Client: The target is single-stranded DNA-binding protein: MSGETVVTLVGNLTADPTLRWTQSGSAVADFTVASTPRTYDRNAGEWRDGDTLFMRCSVWRDVAENVAESLRKGMRVIVVGRLTQRSYDTQQGERRTIVELQVDEVGPSLRRARAQVTRHPAADGGAGYPPPPPPASPQPAQTTQQAPQEAPQQPAPRQIVQDDPWARQTQQEPVWEPPF

The starting nanobody is: QVQLVESGGGLVQAGGSLRLSCAASGRTSWINAIGWFRQAPGKEREIVGAINWDAGSTYYADSVRGRVTISRDYAQNTVYLQMNSLKPEDTAVYYCAALFSQLNSGFDRPSKYDYWGQGTQVTVSS

The two are predicted to dock like this:
């Protein structure tokens, strides 16, 4: 559609996607992607982590159900979608805006993982059906292999701002630890 | 909109413990963080700690570090503030607040929060 802002976002899920249904019966999956850019610090001659962007994403219909079944907290994903904003009033009457991503495409990143893809049959208009059961009841292969990722038990928290002279001088505000 | 309801406040002796609860309802999918704040008489409202809604990462102010723990019950959309080794200086009205901002910072500032609970009084007697 003309005038929409399309972006590509790569990052990690902060939690398992949440599946919900609208009053009209359309499925929606909500998830948040944490994206931490790296910037080159010319003074230090090295790459450093920047601030983490938390982008709330929504995906609809059959893709929503596929996302809720396939993606989990911590997985690295590639998301393509359209930026949208919503406005609301705070309790104090101040008008504020949030930005969300309406997802057109999403998939796991294969940068540090392998994937096995299962075709989902074309199930159009399946509104109101119950969520699918867990894959294979007490089936160990999927649950045990999906939980332990190749990431070490201790992902090193990046010391994003510790070597930044600007951070020492101009800022003392806390930042979130990376959620992966 | 989001509604927040605190509970668990009361009178406690110094050295005691309390657990405050913050139940969230409404458009909870918009929440990025829950912050706990307190306001003593004659003072400005100050951060106690915060939890990232989805990821569960926590932050604690230096004045309470080591004495408080924030956790979330994902099934009930409830956030807890466990306070231990309470001091008379901890006497205040405690508030939970919801933050919708998607930035990596600012969760320690009350002005960034979008919705607030009614507050619950905590009184620590000597």
């Amino acid at each position: 559609m003309s005038g929409e802002t399309v972006v590509t976002l790569v990052g990690n899920l902060t939690a398992d996607p949440t599946l919900r249904w609208t009053q009209s019966g359309s499925a929606v999956a909500d998830f948040t992607v944490a994206s931490t850019p790296r910037t080159y610090d010319r003074n230090a001659g090295e790459w450093r982590d920047g601030d983490t962007l938390f982008m709330r994403c929504s995906v609809w219909r059959d893709v929503a159900e596929n996302v809720a079944e396939s993606l989990r907290k911590g997985m690295r994903v590639i998301v393509v979608g359209r930026l949208t904003q919503r406005s609301y009033d705070t309790q104090q009457g101040e008008r504020r805006t949030i930005v969300e991503l309406q997802v057109d495409e999403v998939g796991p990143s294969l940068r540090r993982a392998r994937a096995q893809v299962t075709r989902h049959p074309a199930a159009d208009g399946g509104a109101g059906y119950p969520p699918p059961p867990p894959p294979a009841s007490p089936q160990p292969a999927q649950t045990t292999q999906q939980a332990p990722q190749e990431a070490p038990q201790q992902p090193a928290p990046r010391q994003i701002v510790q070597d930044d002279p600007w951070a020492r001088q101009t800022q003392q505000e806390p930042v979130w630890e990376p959620p992966f | 909109q989001v509604q927040l309801v605190e509970s668990g406040g009361g009178l406690v002796q110094a050295g005691g413990s309390l657990r405050l609860s913050c139940a969230a309802s409404g458009r909870t999918s918009w929440i990025n963080a829950i912050g706990w704040f307190r306001q003593a008489p004659g003072k400005e409202r100050e951060i106690v700690g915060a939890i990232n809604w989805d990821a569960g990462s926590t932050y604690y102010a230096d004045s309470v570090r080591g004495r408080v723990t924030i956790s979330r019950d994902y099934a009930q959309n409830t956030v807890y503030l466990q306070m231990n080794s309470l001091k008379p200086e901890d006497t205040a009205v405690y508030y939970c607040a919801a933050l919708f901002s998607q930035l990596n910072s600012g969760f320690d500032r009350p002005s960034k929060y979008d919705y607030w609970g009614q507050g619950t009084q905590v009184t620590v007697s000597s």

Consultant: All the structures and outcomes here are predicted by a model, and none has been checked by experiment.

Client: Numbering sequentially along each chain, what does Leu103 to Phe in the binder's CDR3 do?

Consultant: The starting design has no reliable pose, so Leu103 has no contacts to assign. The variant is far superior by the score and becomes the working design. Phe103 rests against the target's Asp51 and Leu53, where a broad, flat ring probably fits better than a branched chain.

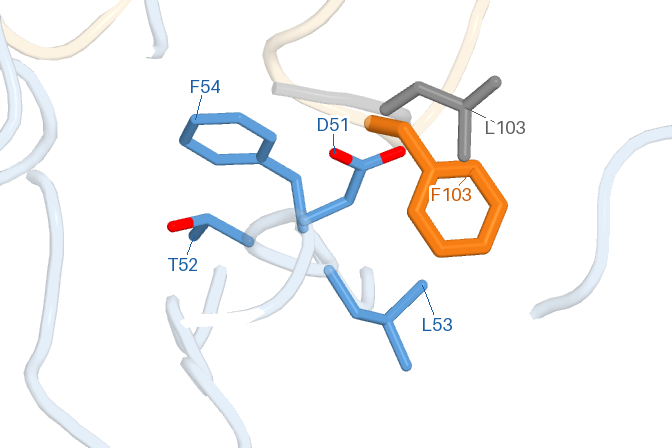
Leu103 to Phe near target residues Asp51 to Phe54, with the old side chain gray, the new one orange and the target blue. Dashes in these pictures mark polar contacts in a single prediction; some don't hold up in repeat predictions, and the text doesn't count them.

Client: What about Ala55 to His in CDR2, with Tyr113 to Asp in CDR3?

Consultant: Ala55 makes a backbone hydrogen bond to the target's Lys73, while Tyr113 only grazes its Gln92 and Arg96. This pair is far inferior by the score. No dependable pose remains, and either mutation could be responsible.

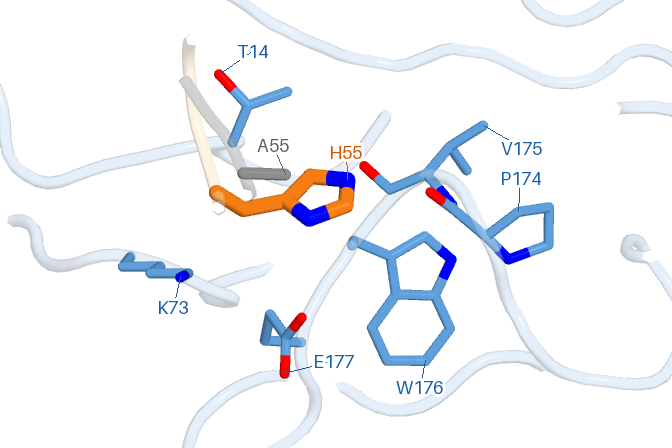
Ala55 to His, overlaid on the earlier pose near target Thr14 and Lys73.

Client: And Gln102 to Asp in CDR3?

Consultant: Gln102 pairs backbone to backbone with the target's Phe54, hydrogen bonds to the main chain of Phe54 and Val99, and lies against Ile98 and Val99. By the score, Asp is far inferior, and the model cannot place the binder reliably. Being shorter, charged and unable to donate side-chain hydrogen bonds, Asp probably cannot link these two strands.

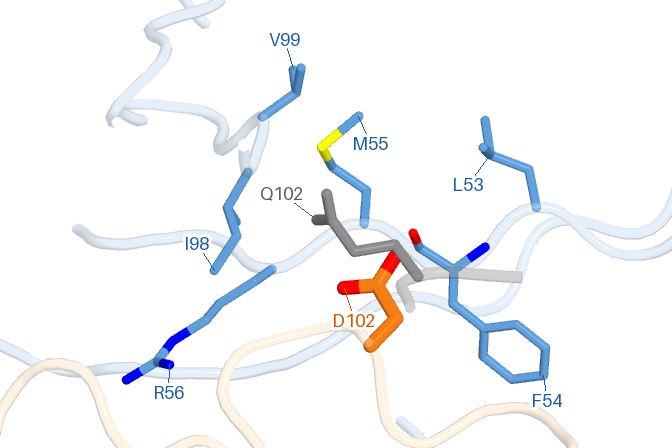
Gln102 to Asp near target Phe54, Ile98 and Val99.

Client: How do Phe107 to Leu and Asp114 to Leu fare together in CDR3?

Consultant: Phe107 has no lasting contact. Asp114 hydrogen bonds to the target's Tyr88, packs against Tyr88 and Thr90, pairs with the Gln91 backbone and forms a salt bridge with Arg96. The variant is far inferior by the score, with no clear pose. Losing that carboxylate is a plausible cause, though the mutations are not separated.

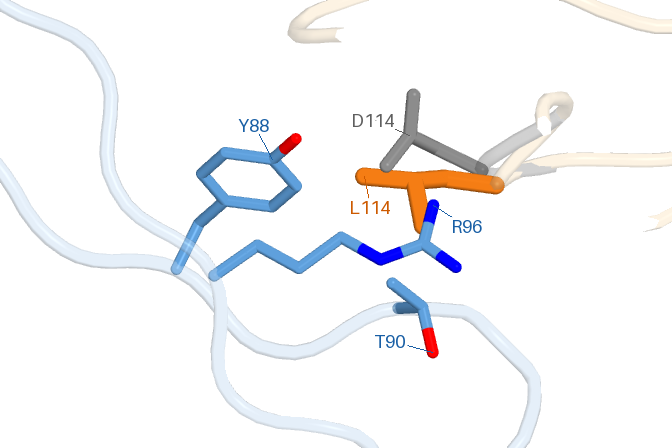
Asp114 to Leu, overlaid on the earlier pose near target Tyr88, Thr90 and Arg96.

Client: Suppose Ala55 to Arg comes with Gln102 to Asp?

Consultant: Ala55 bonds through its backbone to the target's Lys73, and Gln102 links its Phe54 and Val99. The result is far inferior by the score and lacks a credible pose. Asp102 does that alone, so this says little about Arg55.

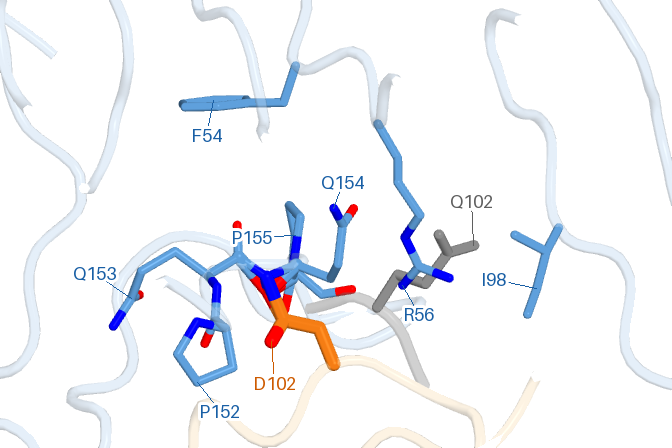
Gln102 to Asp near target Phe54, Arg56 and Ile98.

Client: What happens with Phe100 to Leu in CDR3?

Consultant: Phe100 leans on the target's Tyr88. Leu proves far inferior by the score, leaving the placement uncertain. It keeps the hydrophobic character, so the ring's size and shape probably matter against the tyrosine.

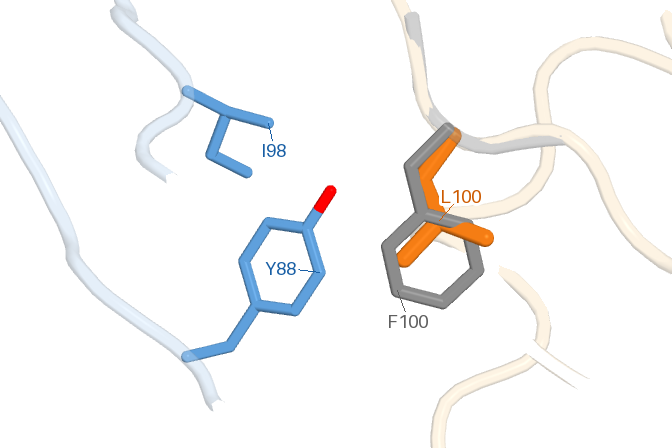
Phe100 to Leu, overlaid on the earlier pose near target Tyr88 and Ile98.

Client: And Asp114 to Glu?

Consultant: Asp114 engages the target's Tyr88, Thr90, Gln91 and Arg96. The score rates Glu far inferior, and no reliable pose emerges. Charge alone seems insufficient: one extra carbon may push the carboxylate out of line with Tyr88 and Arg96.

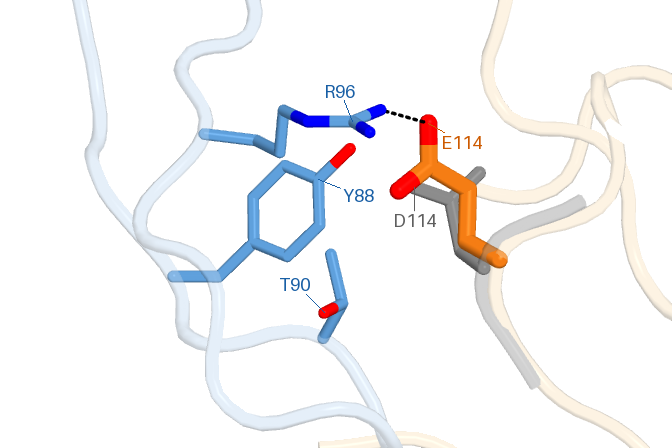
Asp114 to Glu near target Tyr88, Thr90 and Arg96.

Client: What does Asn104 to Ala do in CDR3?

Consultant: Asn104 hydrogen bonds to the target's Thr52 backbone through both main chain and side chain, and touches Thr52, Phe54 and Val175. Ala is superior by the score and joins Phe103 in the working design. It keeps the backbone pairing with Thr52 and the packing on Thr52 and Phe54.

The pose shifts: binder residues 104 and 105 gain backbone hydrogen bonds to the target's Asp51, and the binder's Asn52 and Tyr59 meet target Trp166. The binder's Lys112 loses its backbone bond to target Arg96. A smaller side chain probably lets the loop settle closer.

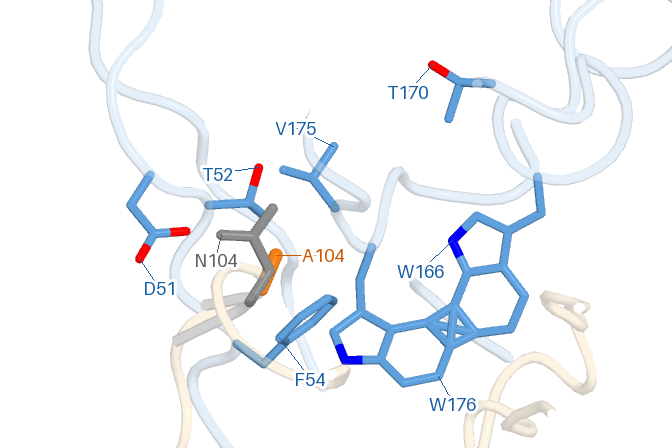
Asn104 to Ala near target Asp51, Thr52, Phe54 and Val175.

Client: How about Asp114 to Asn?

Consultant: Asp114 holds the salt bridge to the target's Arg96 and the hydrogen bond to its Tyr88. This variant comes out far inferior by the score, without a trustworthy pose. Asn keeps the size and Glu keeps the charge, so the site appears to need both.

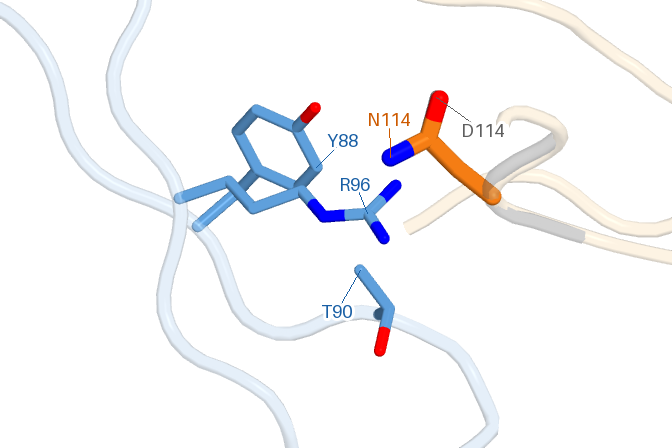
Asp114 to Asn, overlaid on the earlier pose near target Tyr88, Thr90 and Arg96.

Client: What about Asn52 to Asp in CDR2, with Phe107 to Ile?

Consultant: The binder's Asn52 rests on the target's Trp166, and Phe107 has no consistent partner. Together the mutations are far inferior by the score, and the pose becomes uncertain. A charge beside an aromatic surface may be costly, but this pair alone cannot establish that.

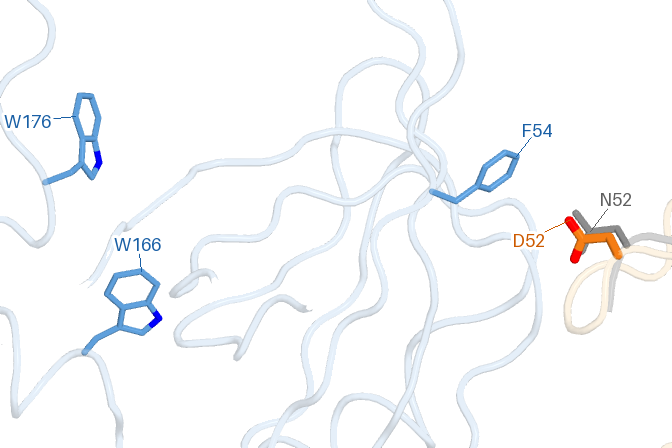
Asn52 to Asp near target Phe54, Trp166 and Trp176.

Client: And Gly106 to Glu in CDR3?

Consultant: Gly106 makes no regular contact with the target. Glu is far inferior by the score, with no settled pose. Contacts do not explain this. The loop may need glycine's flexibility, or the target's nearby Asp51 may repel the acid.

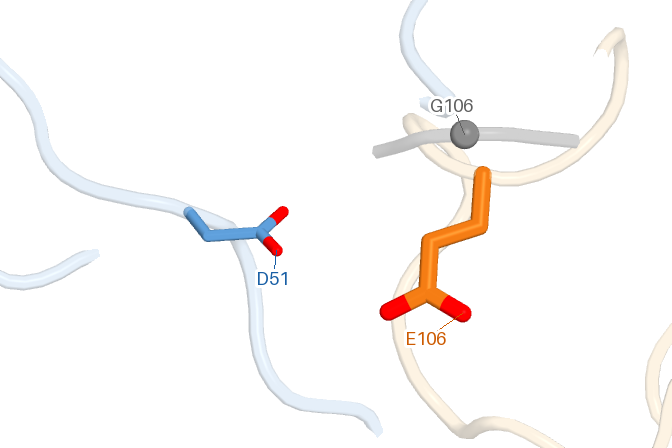
Gly106 to Glu, overlaid on the earlier pose near target Asp51.

Client: How does Asn52 to Phe fare with Phe107 to Ile?

Consultant: Asn52 touches the target's Trp166, while Phe107 has no stable contact. The variant is superior by the score, and both mutations enter the working design. The pose moves, and the binder's Phe52 and Asn32 now pack against target Phe54. Asn32 loses a hydrogen bond to target Arg56, and binder Tyr59 leaves Trp166. Ile107 still has no steady partner.

Since the Asp52 variant also carries Ile107, Phe is clearly preferred to Asp here, probably for ring-to-ring packing. Ile107's own contribution is unknown.

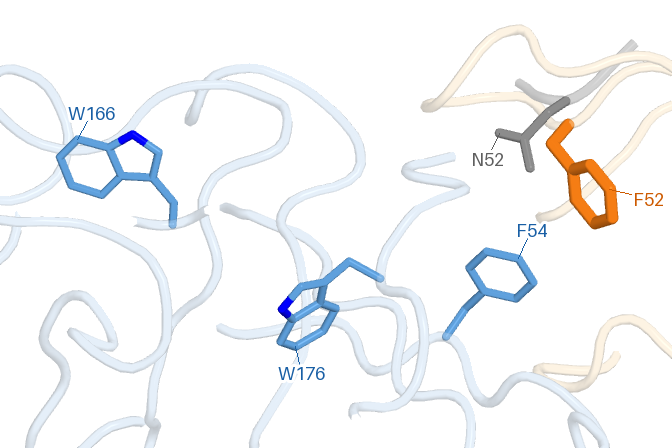
Asn52 to Phe near target Phe54, Trp166 and Trp176.

Client: What does Tyr115 to Phe do in CDR3?

Consultant: Tyr115 hydrogen bonds to the backbone of the target's Asp89 and lies against Thr90 and Gln91. The two are about level by the score, so Tyr stays. Phe loses the bond but keeps the packing and adds target Tyr88, suggesting that the hydroxyl is dispensable.

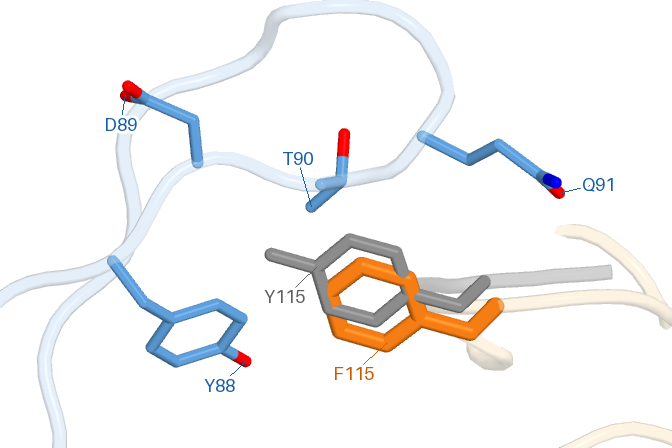
Tyr115 to Phe near target residues Tyr88 to Gln91.

Client: And Asp54 to Glu in CDR2?

Consultant: The binder's Asp54 hydrogen bonds to the target's Thr32 and forms a salt bridge with its Arg56. The score is essentially unchanged, and Asp remains. Glu keeps Thr32 and trades the salt bridge for a hydrogen bond to target Thr14. Alternative polar partners probably make the extra length tolerable.

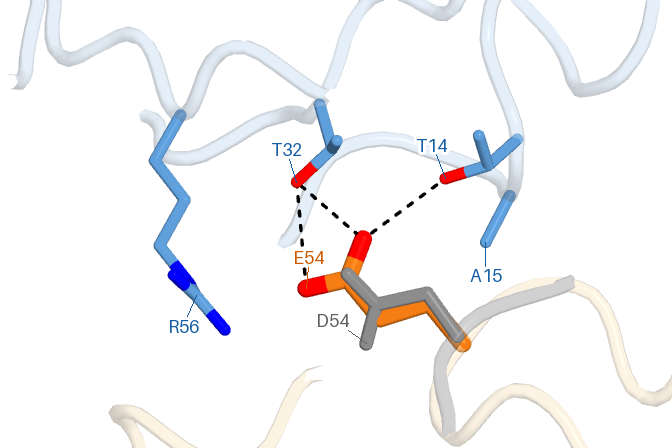
Asp54 to Glu near target Thr14, Thr32 and Arg56.

Client: How about Ala104 to Thr?

Consultant: Ala104 makes backbone hydrogen bonds to the target's Asp51 and Thr52 and touches its Phe54. Thr is inferior by the score. It keeps those contacts and adds hydrogen bonds to Asp51 and the Thr52 backbone, so lost contacts are not the explanation. As with Asn, a larger polar group may cost more in crowding and shed water than its bonds repay.

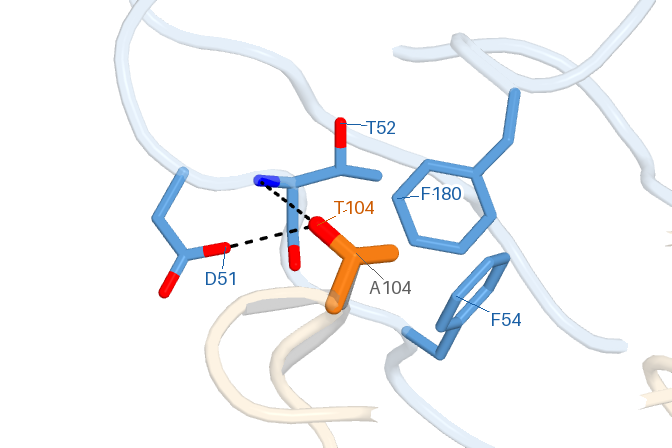
Ala104 to Thr near target Asp51, Thr52 and Phe54.

Client: And Ala104 to Pro?

Consultant: Ala104 sits against the target's Phe54, with its main chain bonded to Asp51 and Thr52. By the score this variant is far inferior, and it has no convincing pose. Proline lacks a backbone NH and restricts the chain's shape, which probably disrupts that pairing.

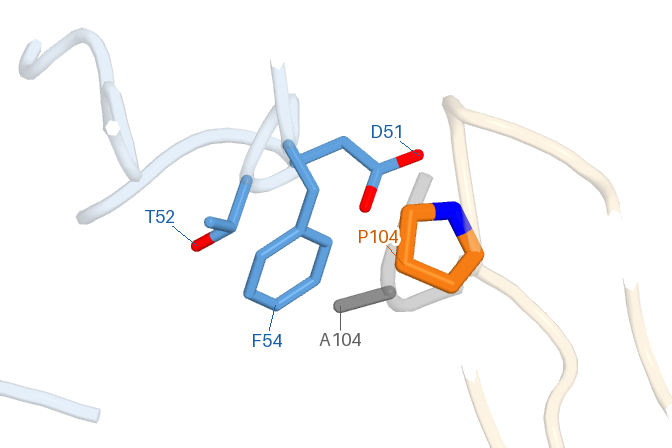
Ala104 to Pro, overlaid on the earlier pose near target Asp51, Thr52 and Phe54.

Client: What happens with Phe103 to Ile?

Consultant: Phe103 covers the target's Asp51 and Leu53. Ile ranks far inferior by the score, although it touches both. Binder residues 104 and 105 lose their backbone bonds to Asp51, while the binder's Asn32 and Asp54 gain hydrogen bonds to target Arg56 and Thr14, respectively. With Leu also disfavored, the ring probably seats the loop in a way these aliphatic chains cannot.

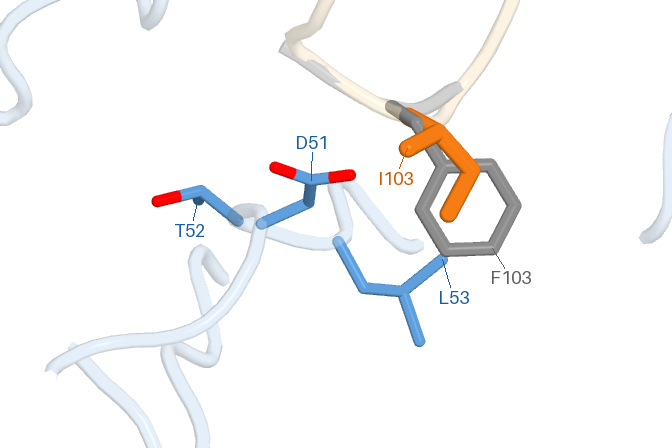
Phe103 to Ile near target Asp51, Thr52 and Leu53.

Client: And Trp30 to Tyr in CDR1?

Consultant: Trp30 packs against the target's Arg86, Tyr88 and Ile98. The variant roughly ties by the score, so Trp is kept. Tyr gives up Tyr88 but retains the other two, adding a hydrogen bond to Arg86 and a backbone bond to target Arg56. These changes may offset each other.

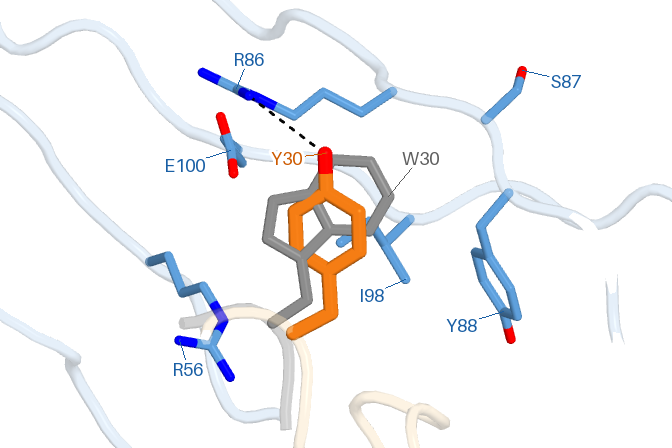
Trp30 to Tyr near target Arg56, Arg86, Tyr88 and Ile98.

Client: Which design is best overall?

Consultant: The one carrying Asn52 to Phe, Leu103 to Phe, Asn104 to Ala and Phe107 to Ile. It is far superior to the start by the score, though its predicted interface is only moderately confident.

Its sequence is: QVQLVESGGGLVQAGGSLRLSCAASGRTSWINAIGWFRQAPGKEREIVGAIFWDAGSTYYADSVRGRVTISRDYAQNTVYLQMNSLKPEDTAVYYCAALFSQFASGIDRPSKYDYWGQGTQVTVSS

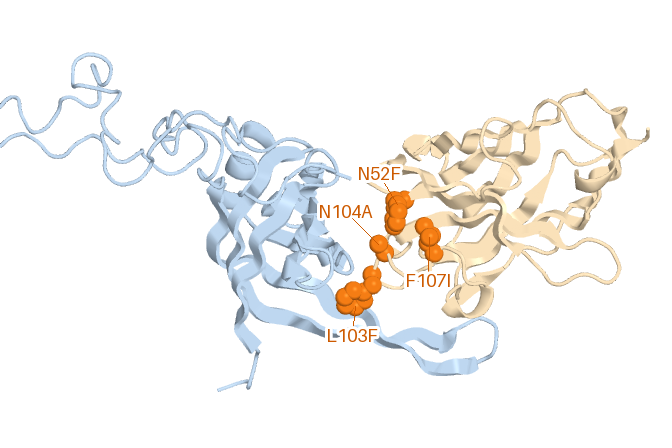
The final complex, with the target pale blue, the binder pale orange and side chains that differ from the start as orange spheres.

Client: What does this target want from a binder?

Consultant: The predictions favor a CDR3 that pairs with the target's backbone from Asp51 to Phe54. On the binder, that calls for Gln102's long, neutral amide, an aromatic ring at 103 and a small Ala at 104, with Gly kept at 106.

A second anchor lies around the target's Tyr88 and Arg96, where the binder's Phe100 supplies a ring and Asp114 a short acid. Phe52, accompanied by Ile107, is favored beside target Phe54. There is more latitude at binder positions 30 (Trp or Tyr), 54 (Asp or Glu) and 115 (Tyr or Phe).

The predictions argue against Leu at 100, Leu or Ile at 103, larger polar residues or proline at 104, acids at 52, 102 or 106, and even close substitutes for Asp114. Extra hydrogen bonds alone do not guarantee a better design, and shape appears to matter at least as much.